The starting design is a 115-residue nanobody set against a helical face of a carboxymuconolactone decarboxylase-like domain-containing protein from Limosilactobacillus fermentum.

Target sequence: MRDRSFLTVTALITKGAFEQLPYHMQTAKANGITKEEIAEMITQLAFYVGWPNAWSAFNIAKEVWGD

Starting nanobody: QVQLVESGGALVQPGGSLRLSCAASGFTDPIVKVRWYRQAPGKEREWVAGMNRVMDVESYEDSVKGRFTISRDDARNTVYLQMNSLKPEDTAVYYCNVISGREYWGQGTQVTVSS

A model of the two together, with the target as the first chain:
């Protein structure tokens, strides 16, 4: 389910739980979250979670959606 | 000091083409996203196109898809909006918007599509 995946990924980025993040991003992709959508989500989150966490999330997202 | 300077706005005939430039200077943080917005007289500013430079994705508002193309020249720290098949409805002030640590706005460049 897309909404649950957005929530899970957001929570993991906020906590800095980057060991678990790739698995949940893979699930998010499988649930139909697009590269454009995840890029926008991380960009918006950066203003609240800080740029270091956002950059870590970007690096993982590039691997998951980079195919 | 951070600056965004739009240029390339002009008066063109319907069906014509223009290329807008957004030149960025003074940025110390990486530029993550560049967006183009426009504002027609009496209307709210609306999103037109965007480029996420980290994820290498581009996106466009439905009414400009196939006509507008966003691109970049990293050596000049400049982002472009190529506007083809221009219509009178594209008449607006076009603004560059950059996310780099925070959000920055340019001053705008006027595009007028008229006979």
């Amino acid at each position: 389910m897309r909404d649950r995946s957005f929530l899970t990924v957001t929570a993991l980025i906020t906590k800095g739980a980057f060991e678990q993040l790739p698995y949940h991003m893979q699930t998010a992709k499988a649930n139909g979250i697009t590269k454009e959508e995840i890029a926008e989500m991380i960009t918006q989150l950066a203003f609240y979670v800080g740029w270091p966490n956002a950059w870590s999330a970007f690096n993982i997202a590039k691997e998951v959606w980079g195919d | 000091q951070v600056q965004l300077v739009e240029s390339g706005g002009a008066l063109v005939q319907p069906g014509g083409s223009l290329r807008l430039s957004c030149a960025a200077s003074g940025f110390t943080d990486p530029i993550v996203k560049v967006r183009w917005y426009r504002q027609a007289p009496g209307k709210e500013r609306e999103w037109v196109a965007g480029m996420n430079r980290v994820m290498d994705v581009e996106s466009y508002e439905d009414s400009v898809k196939g006509r507008f193309t966003i691109s970049r020249d990293d050596a000049r720290n400049t982002v472009y909006l190529q506007m083809n098949s221009l219509k009178p409805e594209d008449t607006a002030v076009y603004y560059c918007n950059v996310i780099s640590g925070r959000e920055y706005w340019g001053q705008g460049t006027q595009v007028t599509v008229s006979s």

All three CDRs take part. CDR1 and CDR3 gather around the target's aromatic residues Phe47, Trp51, Trp55 and Phe58, while CDR2 extends past its Ala39 and Thr43 toward Lys35 and Glu36. Numbering runs sequentially along each chain, with no antibody scheme. All structures and binding effects here are computed, not measured.

## Round 1: P30G+G101E

The binder's Pro30 rests on target Trp55, and its Gly101 makes a backbone hydrogen bond to target Trp51. The call for P30G+G101E is that predicted binding is flat, so the starting design remains the incumbent. Gly30 only grazes Trp55, while Glu101 keeps the hydrogen bond and adds packing against Trp51. A loss and a gain may be cancelling.

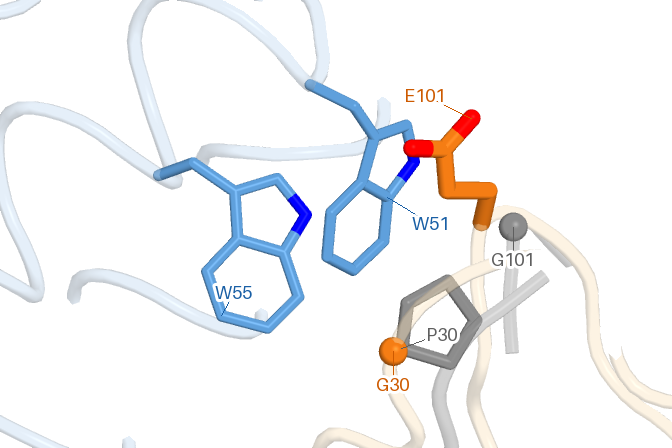
P30G+G101E, with old side chains in gray, new ones in orange, and target Trp51 and Trp55 in blue. Here and below, any dashes link polar atoms that lie close in one sampled model; some don't hold up in repeat predictions, and the text doesn't count them.

## Round 2: P30L

Leucine replaces the CDR1 proline that lies against target Trp55. By the model's reckoning, P30L is a weaker binder than the incumbent. Leu30 still reaches Trp55, so the contacts do not explain the loss; proline's ring may simply fit this spot better.

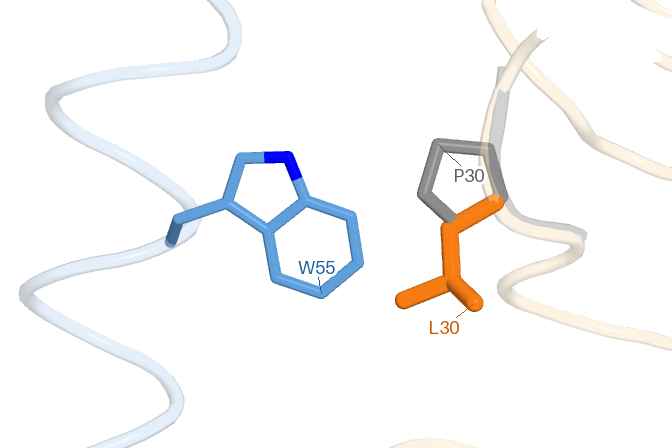
P30L beside target Trp55.

## Round 3: R53F

Arg53 in CDR2, which has no lasting contact with the target, becomes phenylalanine. For R53F, the model expects binding to rise, and the variant becomes the incumbent. Phe53 has no lasting contact either, so the benefit is presumably indirect, perhaps through the conformation of the loop.

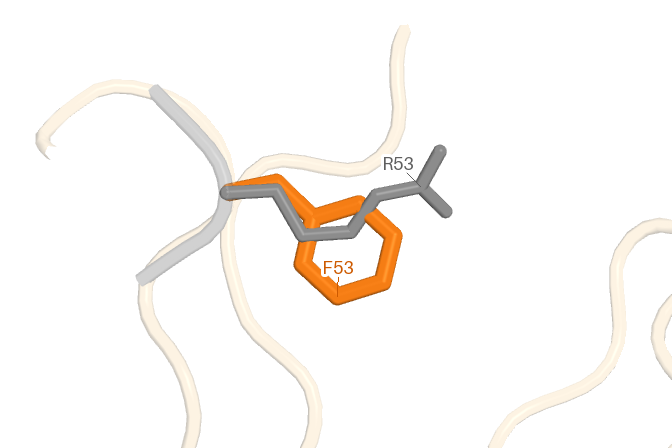
R53F, with no target residue near enough to be drawn.

## Round 4: K33E

This replacement reverses the charge of CDR1's Lys33, which forms a salt bridge with target Glu40. On evaluation, K33E is predicted to bind more strongly than the incumbent, and it is carried forward. Glu33 lies against target Thr43, awkwardly near the like charge of Glu40, but the binder's Arg35 now bridges to Glu40. That new pairing may outweigh the repulsion.

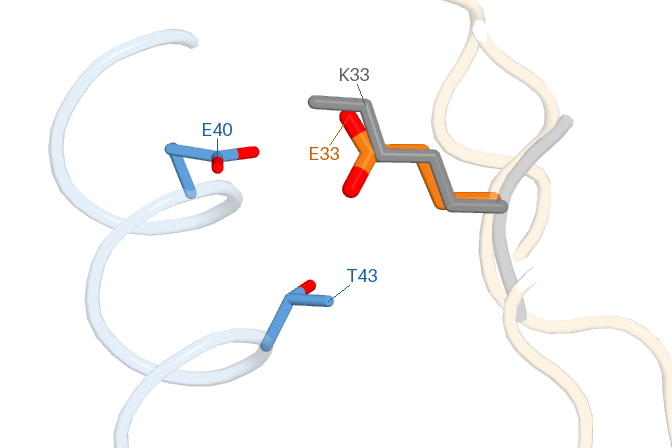
K33E with target Glu40 and Thr43.

## Round 5: V32E+E33D

In CDR1, Val32 nestles among target Trp51, Trp55 and Phe58, and Glu33 sits by target Thr43 and Glu40. The call for V32E+E33D is that predicted binding is sharply down. The model cannot place this nanobody reliably. Burying a carboxylate among aromatic rings is a likely cost, though the two replacements cannot be separated.

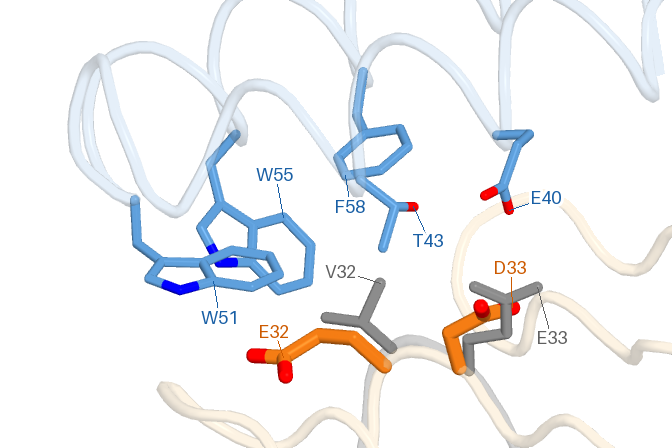
V32E+E33D with target Glu40, Thr43, Trp51, Trp55 and Phe58.

## Round 6: M55I

Met55 in CDR2 touches target Lys35, Ala39, Phe58, Ala61 and Lys62, with a backbone hydrogen bond to Lys35. By the model's reckoning, M55I binds more weakly than the incumbent. Isoleucine keeps the same partners and the hydrogen bond, which points to shape: a shorter, branched side chain probably fills this pocket less well than flexible methionine.

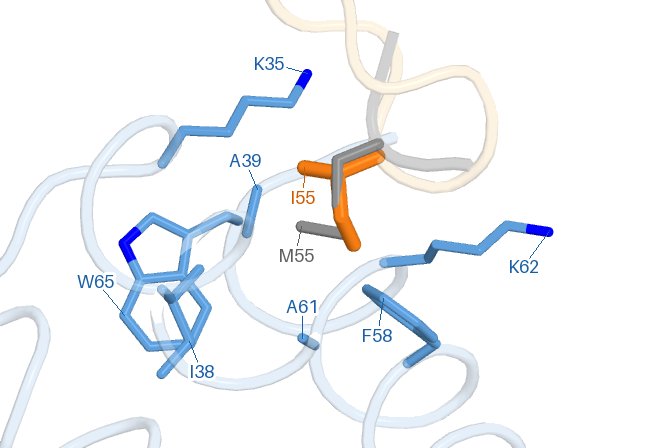
M55I among target Lys35, Ile38, Ala39, Phe58, Ala61, Lys62 and Trp65.

## Round 7: E33R

The binder's Glu33, against target Thr43 and near Glu40, becomes arginine. For E33R, the model expects binding to hold, and the incumbent keeps its glutamate. Arg33 lies along Glu40 and forms a salt bridge with it, while the binder's Val32 picks up Thr43. Since opposite charges fare alike, charge alone seems not to govern this position.

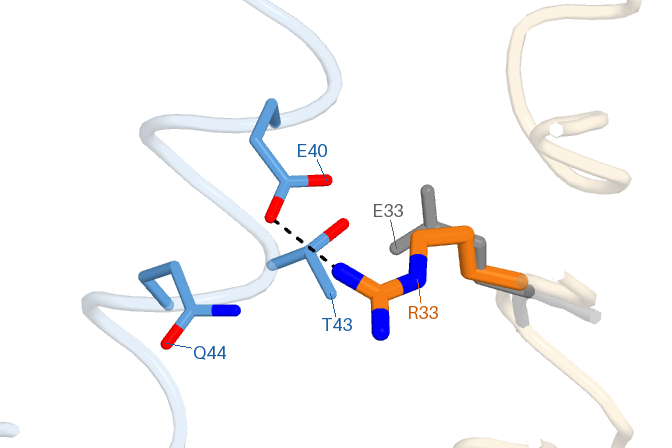
E33R with target Glu40, Thr43 and Gln44.

## Round 8: V57E

Glutamate replaces Val57, a CDR2 residue that leans on target Glu36. On evaluation, V57E is predicted to bind far more weakly than the incumbent. Glu57 touches both target Lys35 and Glu36, but makes no salt bridge with the lysine. Pressing one acid against another without that compensation is the likely penalty.

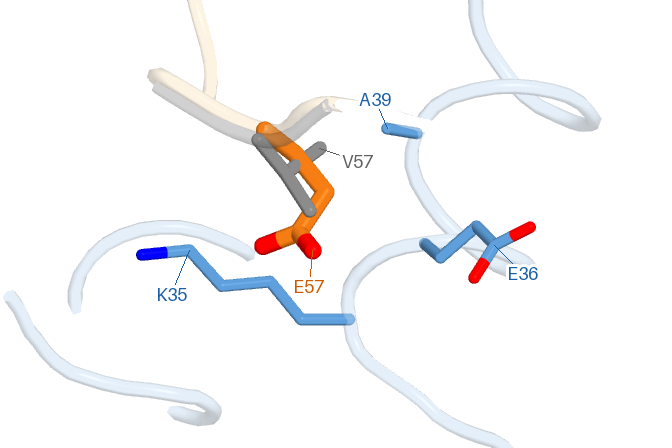
V57E with target Lys35, Glu36 and Ala39.

## Round 9: V32Y+I99Y

The binder's Val32 meets target Trp51, Trp55 and Phe58, while Ile99 in CDR3 meets target Thr43, Phe47 and Trp51. With both changed to tyrosine, the call is a steep drop in predicted binding. No dependable bound arrangement emerges. The rings may be too bulky for this surface, although neither can be blamed individually.

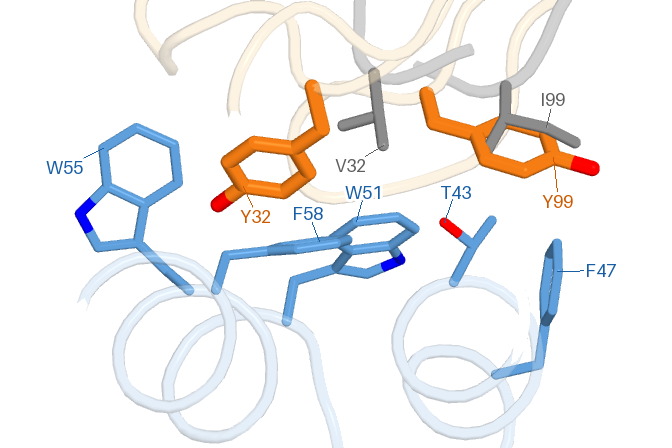
V32Y+I99Y with target Thr43, Phe47, Trp51, Trp55 and Phe58.

## Round 10: V32L

Leucine adds one carbon where the binder's Val32 contacts target Trp51, Trp55 and Phe58. By the model's reckoning, V32L is a much weaker binder than the incumbent. Leu32 keeps Trp51 and Phe58 but exchanges Trp55 for target Thr43. So large a loss from so mild a replacement suggests that the site selects for shape as well as hydrophobicity.

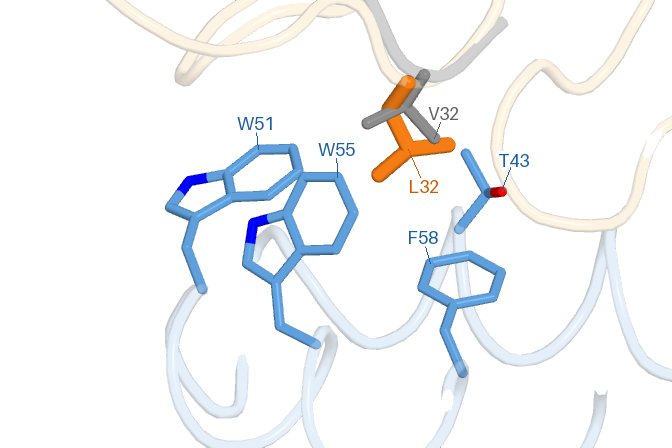
V32L with target Thr43, Trp51, Trp55 and Phe58.

## Round 11: R35T

The binder's Arg35, salt-bridged to target Glu40, becomes threonine. For R35T, the model expects binding to fall. Thr35 makes no persistent contact with the target, and a new contact between the binder's Val32 and target Thr43 does not make up the difference. This supports the idea that the salt bridge contributes, since threonine has neither the reach nor the charge for it.

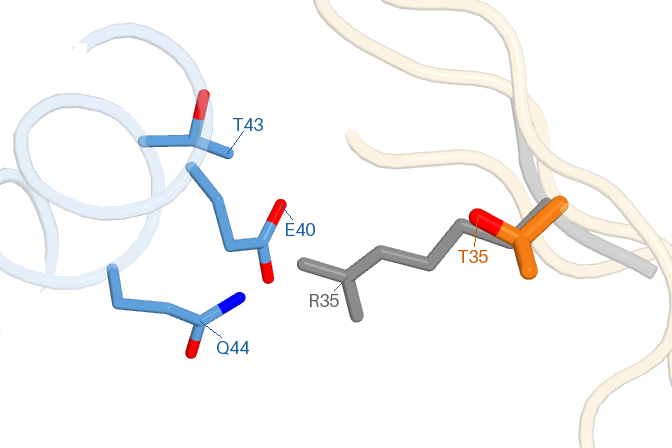
R35T with target Glu40, Thr43 and Gln44.

## Round 12: M55W

Tryptophan replaces the binder's Met55 in the pocket lined by target Lys35, Ala39, Phe58, Ala61 and Lys62. On evaluation, M55W is predicted to bind far more weakly than the incumbent. The model settles on no convincing complex. The rigid indole is probably too large, which, taken with M55I, suggests a pocket suited to a slender chain.

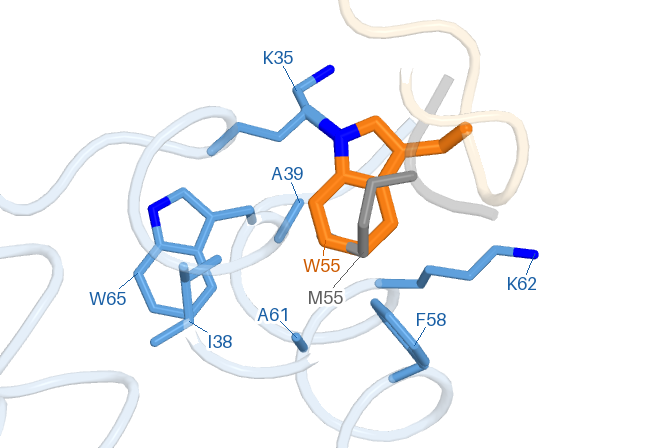
M55W among target Lys35, Ile38, Ala39, Phe58, Ala61, Lys62 and Trp65.

## Round 13: S59V+G101Y

Ser59 in CDR2 only brushes target Glu36, and Gly101 in CDR3 offers just its backbone hydrogen bond to target Trp51. The call for S59V+G101Y is that predicted binding is up, and both replacements join the incumbent. Val59 now rests on Glu36. Tyr101 keeps the backbone bond, lies against target Trp51 and Trp55, and hydrogen-bonds to Trp55, which loses its contact with the binder's Val32. Added packing at either position could account for the gain.

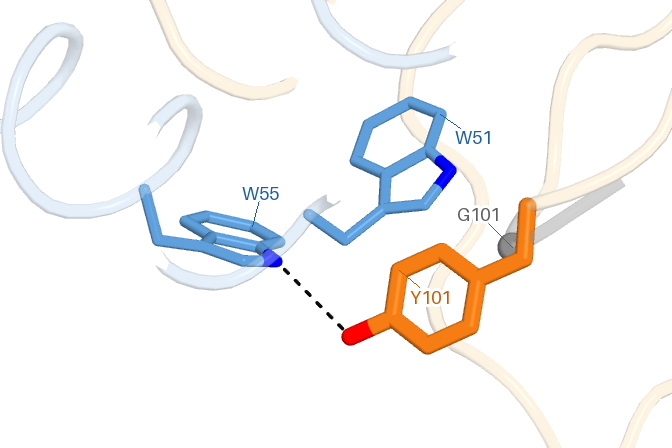
G101Y with target Trp51 and Trp55.

## Round 14: V32I+Y101G

The binder's Val32 now touches target Trp51 and Phe58, and its Tyr101 covers target Trp51 and Trp55. By the model's reckoning, V32I+Y101G is a weaker binder than the incumbent. Ile32 adds a contact with Trp55, while Gly101 retains only the backbone bond. Losing the tyrosine ring is a plausible cause, but the extra bulk at position 32 may also matter.

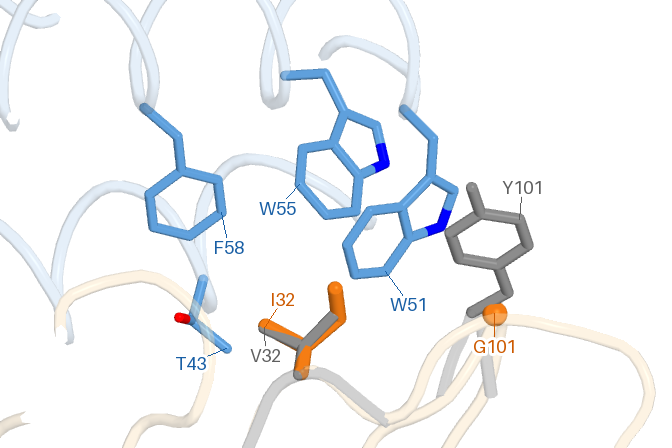
V32I+Y101G with target Thr43, Trp51, Trp55 and Phe58.

## Round 15: V32P

Proline replaces the binder's Val32, against target Trp51 and Phe58. For V32P, the model expects binding to fall steeply. The docking is too uncertain to read contacts from. Proline is close to valine in size, but it removes a backbone NH and restricts the chain, so it may distort CDR1.

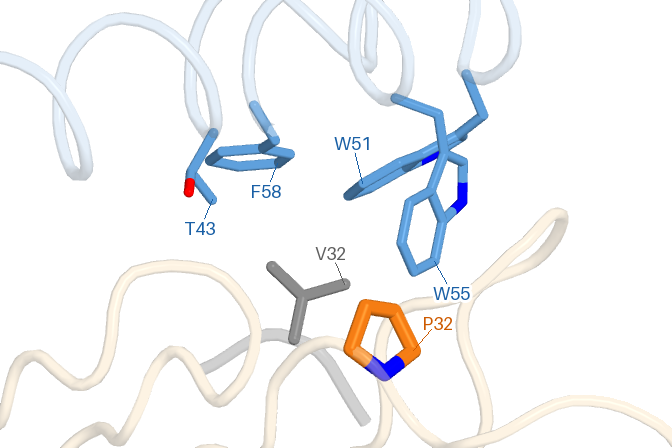
V32P with target Thr43, Trp51, Trp55 and Phe58.

## Round 16: E33Y+Y101M

The binder's Glu33 sits by target Glu40 and Thr43, and its Tyr101 engages target Trp51 and Trp55. On evaluation, E33Y+Y101M is predicted to bind far more weakly than the incumbent. Tyr33 keeps Thr43 and hydrogen-bonds to Glu40. Met101 holds on to Trp51 but gives up Trp55, which the binder's Val32 touches again. Crowding at position 33, the missing ring at 101, or both could be responsible.

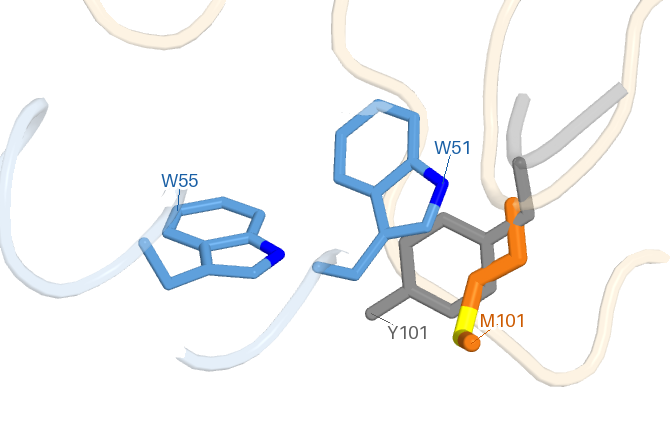
Y101M with target Trp51 and Trp55.

## The resulting design

The best design is the incumbent from round 13, carrying K33E+R53F+S59V+G101Y. It is predicted to bind far better than the starting nanobody, and its interface is modelled with confidence.

Final sequence: QVQLVESGGALVQPGGSLRLSCAASGFTDPIVEVRWYRQAPGKEREWVAGMNFVMDVEVYEDSVKGRFTISRDDARNTVYLQMNSLKPEDTAVYYCNVISYREYWGQGTQVTVSS

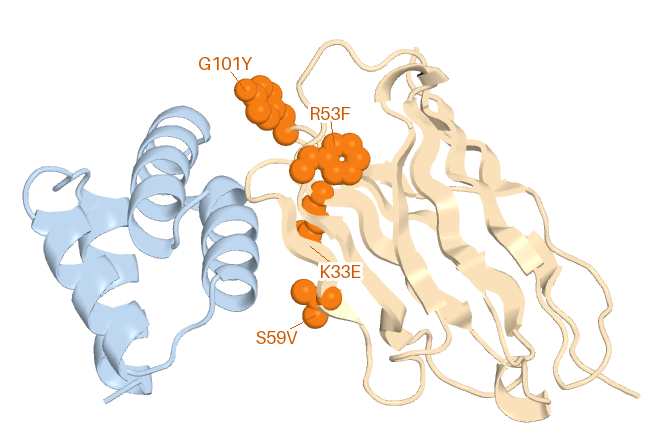
The whole final complex, with the target in pale blue, the binder in pale orange, and side chains that differ from the start as orange spheres.

The predictions favor a binder that fits closely around the target's aromatic patch, using Pro30, Val32, Val54, Ile99 and Tyr101. Position 32 appears to want compact valine, since every variant that changes it fares worse, alone or in a pair. Tyrosine at 101 offers both packing and a hydrogen bond to the target's tryptophans, though its gain comes jointly with Val59. In CDR2, the favored arrangement has slender Met55 in the pocket beside target Phe58, Asn52 hydrogen-bonded to target Thr43, and small nonpolar residues at 57 and 59 against target Glu36. The binder's Phe53 helps without a steady contact.

For target Glu40, the predictions favor a long positive partner at binder position 35, while position 33 accepts glutamate or arginine. They argue against an acid at binder position 57, leucine or proline at 32, leucine at 30, and a branched or bulky side chain at 55.